Client: The target is a dehydrogenase from Halieaceae, with this sequence: MNDTQYLQYCRNLWQQFSDTLNKRCASLDDEHPLRLLATEFARLADDQEDLYRDGPDLIMRLFSHHPEFAPTLPRTLLWFLGGDCLHVLTEEEIAVFQQLDDERQAFATKGETFDYGSAAAARLPFAQVPQQKSGQNY

The starting nanobody, numbered sequentially along its chain, is: EVQLVESGGGLVQPGGSLTLSCAASGFTISRYDMAWYRQAPGKKRELVAYIFHFGLTYYMKSVKGRFTISRDNAKNSVYLQMNSLRAEDTAVYYCAAAKKHDEMDYWGQGTLVTVSS

Modelled complex:
Amino acid sequence: MNDTQYLQYCRNLWQQFSDTLNKRCASLDDEHPLRLLATEFARLADDQEDLYRDGPDLIMRLFSHHPEFAPTLPRTLLWFLGGDCLHVLTEEEIAVFQQLDDERQAFATKGETFDYGSAAAARLPFAQVPQQKSGQNY
Amino acid sequence: EVQLVESGGGLVQPGGSLTLSCAASGFTISRYDMAWYRQAPGKKRELVAYIFHFGLTYYMKSVKGRFTISRDNAKNSVYLQMNSLRAEDTAVYYCAAAKKHDEMDYWGQGTLVTVSS
């Protein structure tokens, strides 16, 4: 995966999360704070410079007011955007992302294909979304 | 205390090579974007090379293909390999660190590179 492909992969992750968030907010009143926030996520999908500049603050606002969304945001986006987002990642996750970046660059230098999404999924925890089980109710 | 300390500057002939090093202390570079800037006498400080915390690099047009920025997070250090040096590369070179993209929080004191025949 070369640098252009990596940037496009990360932008696609943002677009997918933004689409999901906006769909979940579609029944909310037009002036509901979460719906307004979801609109801002959609606007950033179109410009990489705006995504880098404003994306971290949008994520932190979402997590502050709607912490239920923290498990649904792809961890790769937290790594990619950097800044305050990196406080959400563990040292183990940071080490995994550093490994993944070294590998994608090594494969690109050799002209070989690297499936970043599958590699990240294999090495990062999948407990991103809360799961209820009837036998474990508190 | 946060410090960035550049080294490896010196006098070199046109077509020669130098490696600049930047050692960070007081913080870990792993969460930071890193950059090299330069300032020639009478000119504005300009970005030379940038490396994201995720390893993507970009360069000013006049140095692309000749200079290579790299980082070694284990050594808490950043490097600039400069090849095919030209007189116009003569400047003081500064290491810089950014927590947020393109917003430099820390600067080094600089190291002088002189390219002269």

Consultant: Every structure and outcome here is a computer prediction of binding, not a measurement.

Client: What does p.His53Ile do in the binder's CDR2?

Consultant: Predicted binding is much weaker. The binder's His53 rests against target Trp79 and hydrogen bonds to its backbone. Isoleucine has no side-chain group that can make that bond, which may be why the mutant has no reliable pose. The starting design remains the template.

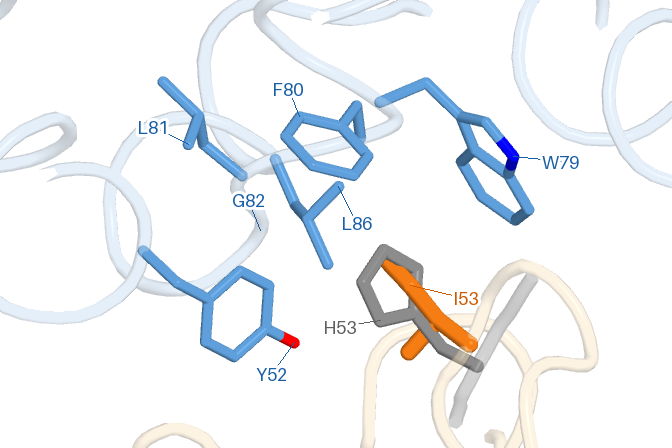
Close-up of p.His53Ile, with the old side chain gray, the new one orange and target residues, including Trp79 and Phe80, blue. In every panel, a dashed line is a polar contact in that particular model; the text follows the consensus of the predictions, so the two can differ.

Client: And p.Leu56Ile, in the same loop?

Consultant: It ranks higher and becomes the template. Leu56 lies against target Asp3 and Leu7, and Ile56 keeps both while adding Tyr6. Moving the branch closer to the backbone seems to fit this helical surface better without giving up hydrophobic character.

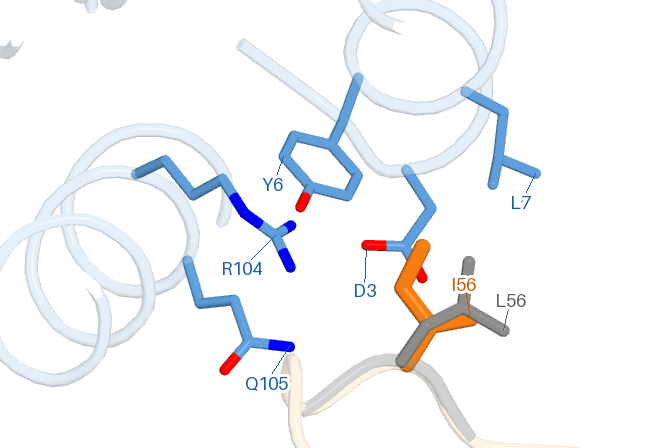
The p.Leu56Ile replacement beside target Asp3, Tyr6 and Leu7.

Client: How does p.Ser30Tyr + p.His53Ser + p.Lys99His fare?

Consultant: It ranks far lower. In the template, Ser30 only grazes target Trp79 and Gln98, His53 bonds to the Trp79 backbone, and Lys99 makes a main-chain hydrogen bond with target Gly83. The mutant cannot be placed with confidence. Losing the histidine is a plausible cause, but the three effects cannot be separated.

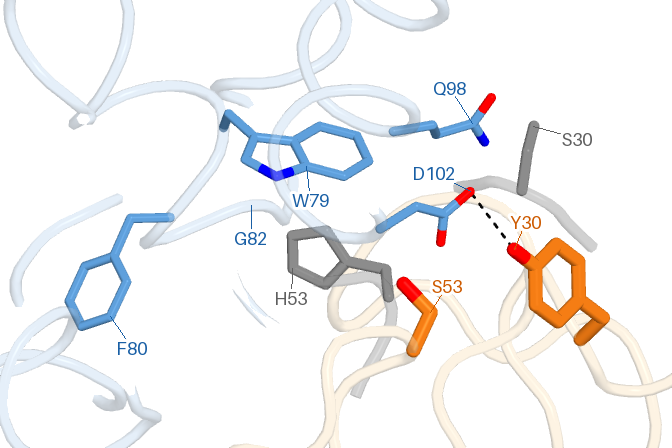
The p.His53Ser and p.Ser30Tyr replacements near target Trp79, Phe80 and Gln98.

Client: What about p.Arg31Asn + p.Phe54Val + p.Ile56His?

Consultant: That is predicted to be strongly deleterious. The binder's Arg31 lies against target Leu86 and Ile94 and forms a salt bridge with Glu91. Phe54 meets target Tyr6, Trp79 and Phe80, while Ile56 covers Asp3, Tyr6 and Leu7. The mutant removes a charge, drops an aromatic ring and makes a hydrophobic position more polar all at once, and no dependable pose emerges.

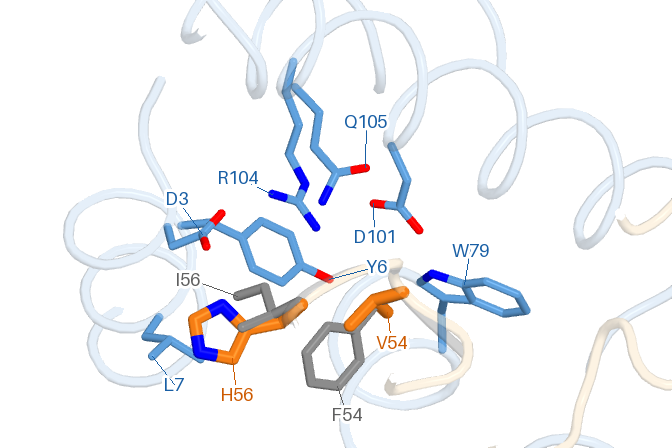
The p.Phe54Val and p.Ile56His replacements laid onto the template's pose, near target Tyr6, Leu7 and Trp79.

Client: What happens with p.Phe54Ser alone?

Consultant: Predicted binding is much weaker. Ser54 keeps the backbone hydrogen bond to target Arg104 but loses the packing against Tyr6, Trp79 and Phe80. A small polar side chain probably leaves that aromatic patch uncovered. New contacts elsewhere, from binder His53 to target Leu86 and binder His101 to target Leu81, do not compensate.

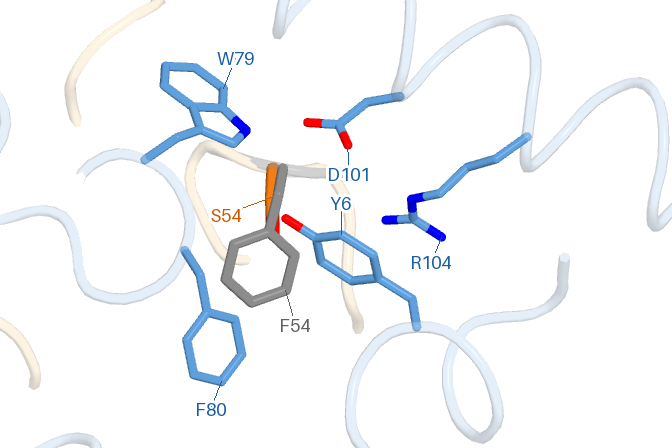
The p.Phe54Ser replacement among target Tyr6, Trp79, Phe80 and Arg104.

Client: And p.Phe54Val by itself?

Consultant: It ranks lower than the template, though the drop is smaller than with serine. Val54 still touches target Tyr6 and Trp79 and keeps the backbone bond to Arg104, but it misses Phe80. Binder Lys99 also gains a hydrogen bond to target His87. A small hydrophobic group apparently does only part of the ring's job.

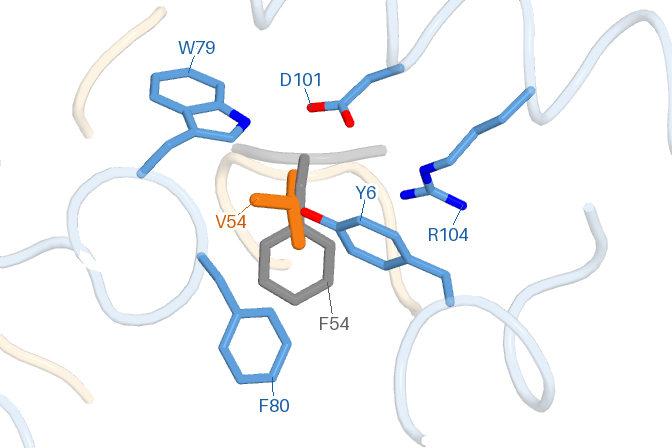
The p.Phe54Val replacement with target Tyr6, Trp79 and Phe80.

Client: Where does p.Tyr58Asp rank?

Consultant: Higher, so the template now carries both Ile56 and Asp58. This CDR2 position trades an aromatic ring for a short acidic side chain, yet neither makes a lasting contact with the target. The contacts do not explain the gain.

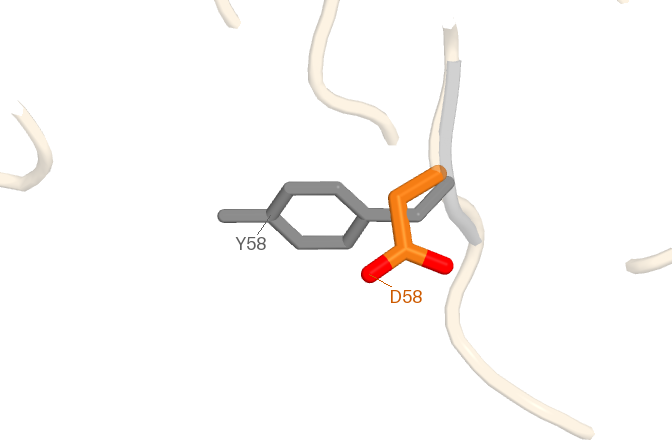
The p.Tyr58Asp replacement, with no target residue close enough to draw.

Client: What does aspartate do in p.His53Asp?

Consultant: It makes predicted binding much weaker. In this template, His53 touches both Tyr52 and Trp79 of the target and bonds to the Trp79 backbone. The mutant has no trustworthy pose. A carboxylate likely suits those aromatic neighbours poorly, and it cannot donate a hydrogen bond as histidine can.

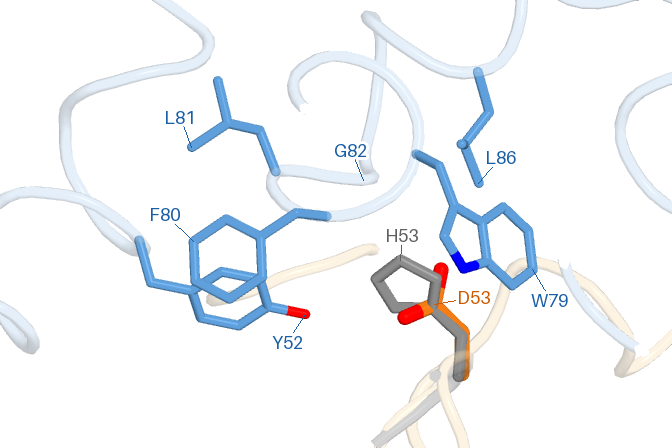
The p.His53Asp replacement laid onto the template's pose, beside target Tyr52 and Trp79.

Client: How about p.Asp33Val + p.His53Val + p.Ile56Tyr?

Consultant: This mutant ranks far lower. The valines remove the polar groups with which Asp33 bonds to target Tyr52 and His53 to the target's Trp79 backbone. Tyrosine also brings a bulky ring to where Ile56 fits against target Asp3, Tyr6 and Leu7. With the binder's placement uncertain, any of the three could contribute.

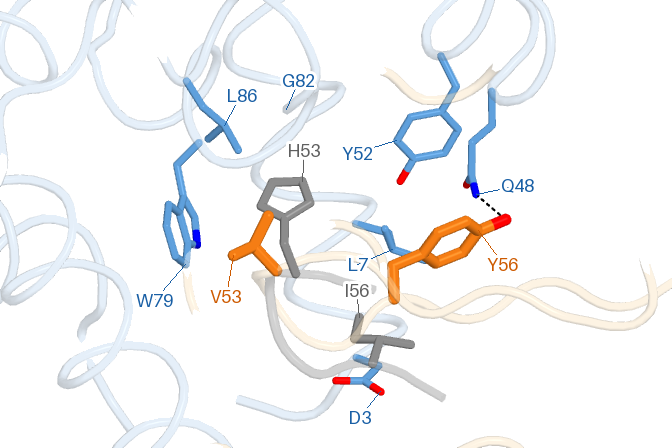
The p.His53Val and p.Ile56Tyr replacements near target Asp3, Leu7, Tyr52 and Trp79.

Client: What is the prediction for p.His53Leu?

Consultant: It is predicted to be strongly deleterious, with no convincing bound arrangement. Leucine is roughly as large as histidine but is neither flat nor able to hydrogen bond through its side chain. Filling the space beside target Tyr52 and Trp79 does not appear to be enough.

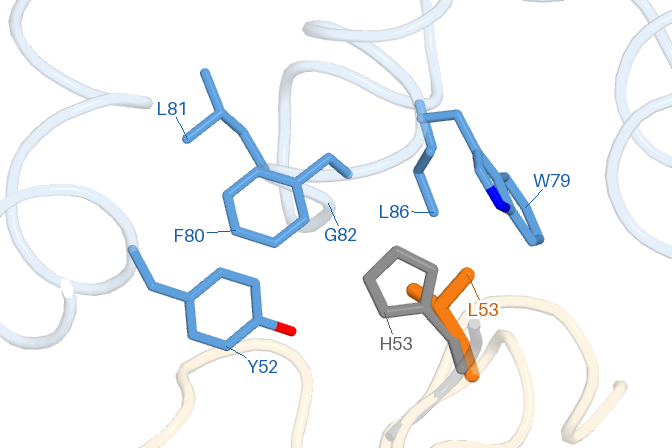
The p.His53Leu replacement laid onto the template's pose, near target Tyr52, Trp79 and Leu86.

Client: And p.Ser30Gly + p.His53Thr + p.His101Tyr?

Consultant: Predicted binding is weaker. Gly30, like serine, only brushes target Trp79 and Gln98. Thr53 still leans on Trp79 but loses the hydrogen bond and the contact with target Tyr52. In CDR3, Tyr101 keeps histidine's contact with target Tyr52 and adds Arg53. Elsewhere, binder Arg31 gains a bond to the target's Leu86 backbone, while binder Phe54 loses touch with Trp79. The losses around Trp79 may outweigh the additions.

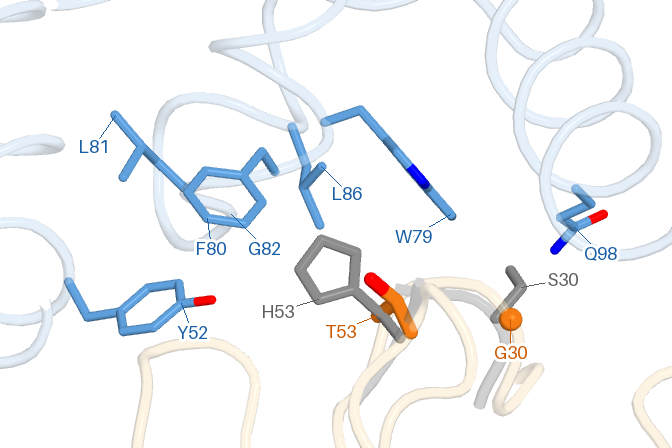
The p.His53Thr and p.Ser30Gly replacements with target Tyr52, Trp79 and Gln98.

Client: What comes of p.Arg31Leu + p.His53Phe + p.Lys99Arg?

Consultant: It ranks far lower, and the binder shifts on the target. Leu31 sits against target Asp101, giving up arginine's contacts with Leu86, Ile94 and Glu91. Phe53 and Arg99 hold no stable contact, whereas His53 met target Tyr52 and Trp79, and Lys99 met Gly83. Binder Phe54 also loses Trp79, although binder His101 gains a bond to the target's Leu81 backbone. No single replacement can be blamed for the shift.

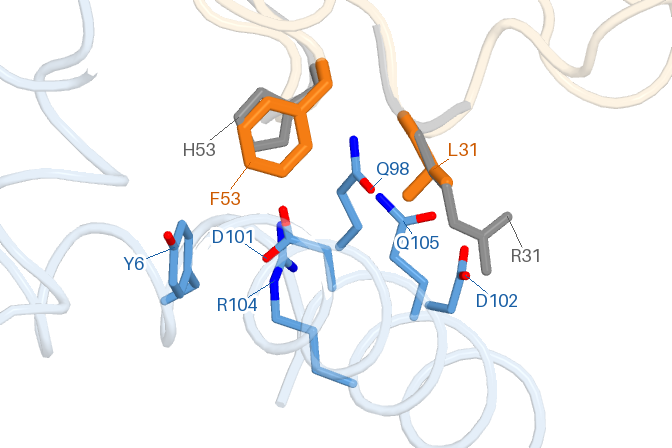
The p.His53Phe and p.Arg31Leu replacements, with the old binder laid onto the new pose, near target Gln98, Asp101 and Arg104.

Client: How does p.His53Phe + p.Gly55Ala + p.His101Asn compare with the template?

Consultant: Its predicted binding is much weaker, and its pose is unresolved. Phenylalanine keeps a ring at position 53 but cannot bond to the target's Trp79 backbone. Alanine might strain the loop where Gly55 bonds through its backbone to target Gln105, and asparagine removes the His101 ring that lies against target Tyr52. Their separate costs are unknown.

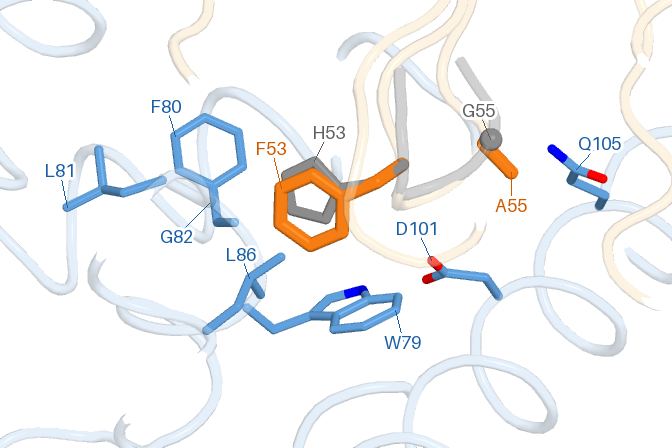
The p.His53Phe and p.Gly55Ala replacements near target Trp79, Phe80 and Gln105.

Client: What about p.His53Met?

Consultant: Methionine is predicted to be strongly deleterious, and the mutant finds no reliable pose. Its flexible side chain could in principle adapt to target Tyr52 and Trp79, so the result suggests that histidine's combination of a flat ring and a hydrogen bond matters more than adaptable bulk.

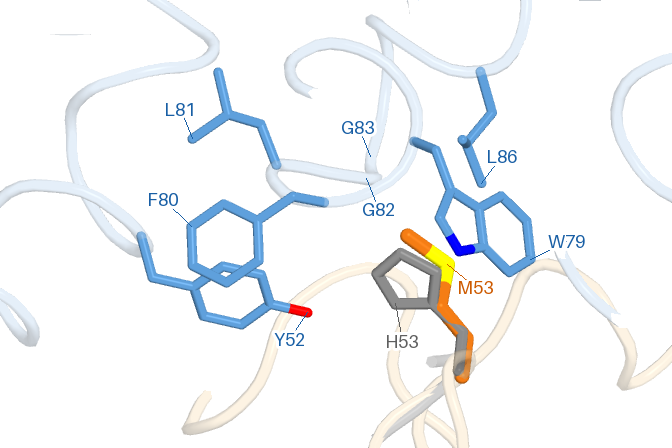
The p.His53Met replacement laid onto the template's pose, beside target Tyr52, Trp79 and Gly82.

Client: And p.Asp33Trp + p.Phe54Tyr + p.Lys99His?

Consultant: That mutant ranks far lower. Trp33 presses against target Tyr52 in place of aspartate's hydrogen bond. Tyr54 keeps target Tyr6, Trp79 and Phe80 but loses Tyr52. His99 only skims target Gly83 and Asp84, where lysine sat against Gly83, and binder Lys100 gains a salt bridge with Asp84. Much of the packing survives, so the contacts only partly explain so large a drop.

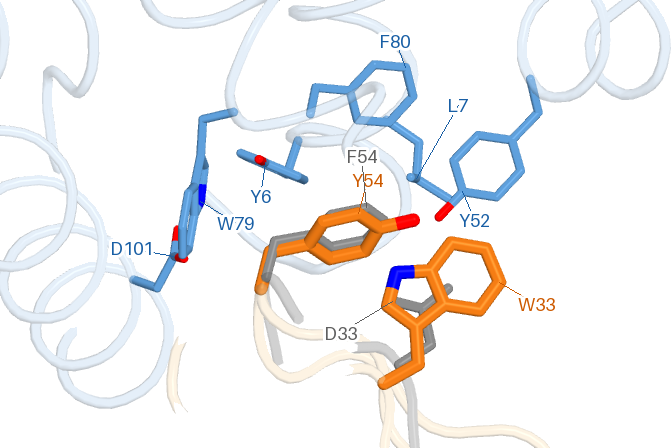
The p.Phe54Tyr and p.Asp33Trp replacements among target Tyr6, Tyr52, Trp79 and Phe80.

Client: What does p.His53Thr do on its own?

Consultant: Predicted binding is much weaker, with no dependable pose. Threonine has a hydroxyl but is probably too short to reproduce histidine's bond to the target's Trp79 backbone. The loss is milder when p.Ser30Gly + p.His101Tyr accompany it, so one or both of those may partly compensate.

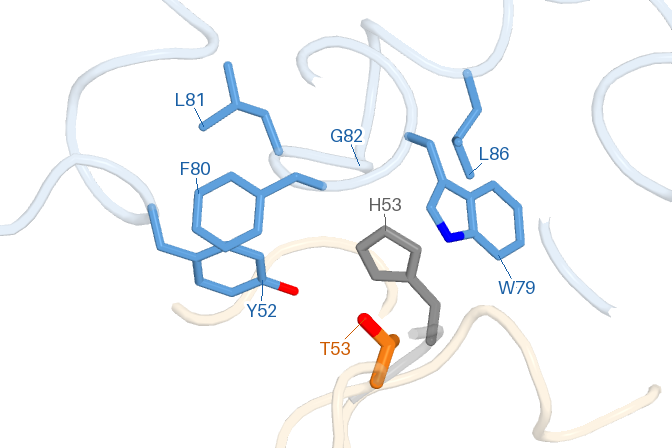
The p.His53Thr replacement near target Tyr52, Trp79 and Leu86.

Client: How does p.Arg31Thr + p.Phe52Tyr + p.Asp102Tyr fare?

Consultant: It is predicted to be beneficial and becomes the template. Thr31 keeps target Leu86 but gives up Ile94 and the Glu91 salt bridge. The binder's Tyr52 lies against the target's Tyr52, as phenylalanine did, and adds a hydrogen bond to it. Binder Tyr102 meets that same ring, where aspartate had no lasting contact. Binder Lys100 also gains packing against target Arg53 and Pro56, plus a bond to the Arg53 backbone. Fuller coverage around target Tyr52 plausibly explains the gain, though no replacement is tested alone.

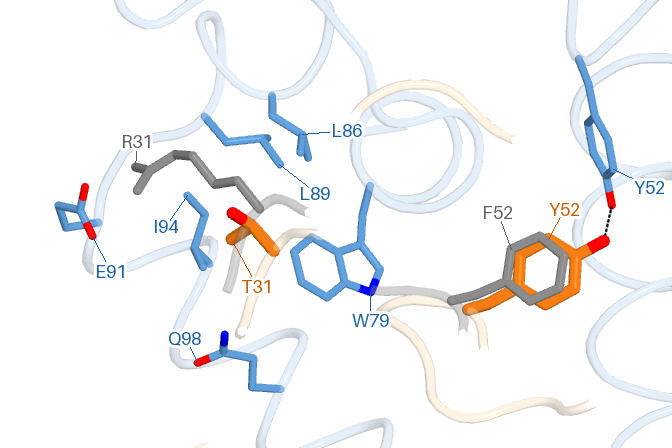
The p.Arg31Thr and p.Phe52Tyr replacements with target Tyr52, Leu86, Glu91 and Ile94.

Client: Which design ranks highest overall?

Consultant: The one carrying p.Arg31Thr + p.Phe52Tyr + p.Leu56Ile + p.Tyr58Asp + p.Asp102Tyr. Its predicted binding is much stronger than the starting design's, and its interface is modelled with confidence. Its sequence is: EVQLVESGGGLVQPGGSLTLSCAASGFTISTYDMAWYRQAPGKKRELVAYIYHFGITDYMKSVKGRFTISRDNAKNSVYLQMNSLRAEDTAVYYCAAAKKHYEMDYWGQGTLVTVSS

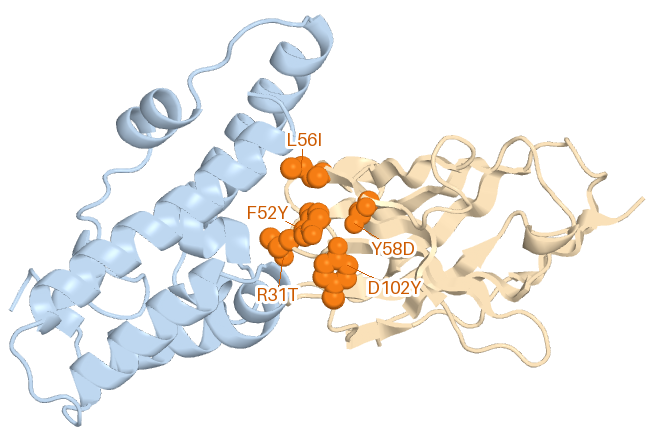
The whole final complex, with the target pale blue, the binder pale orange and side chains that differ from the start as orange spheres.

Client: So what does this target want from a binder?

Consultant: The predictions favor an interface built on CDR2. Position 53 calls for histidine, which lies against target Trp79 and bonds to its backbone. Every mutant lacking it ranks lower, whether the substitute is hydrophobic, aromatic, polar or acidic. Position 54 favors phenylalanine against the aromatic patch around target Tyr6 and Phe80. Gly55 offers its backbone to target Gln105, and position 56 prefers isoleucine to leucine against target Asp3, Tyr6 and Leu7.

They also favor surrounding target Tyr52 with rings, here the binder's Tyr52, His101 and Tyr102. CDR3 adds hydrogen bonds to the target's backbone: Lys99 to Gly83, Lys100 to Arg53, and His101 to Phe80 and Leu81. Aspartate is preferred to tyrosine at binder position 58 for no evident contact reason, and the salt bridge from position 31 is dispensable, at least in the final combination. The clearest things to avoid, on these predictions, are replacing His53 and shrinking Phe54, especially to a small polar residue.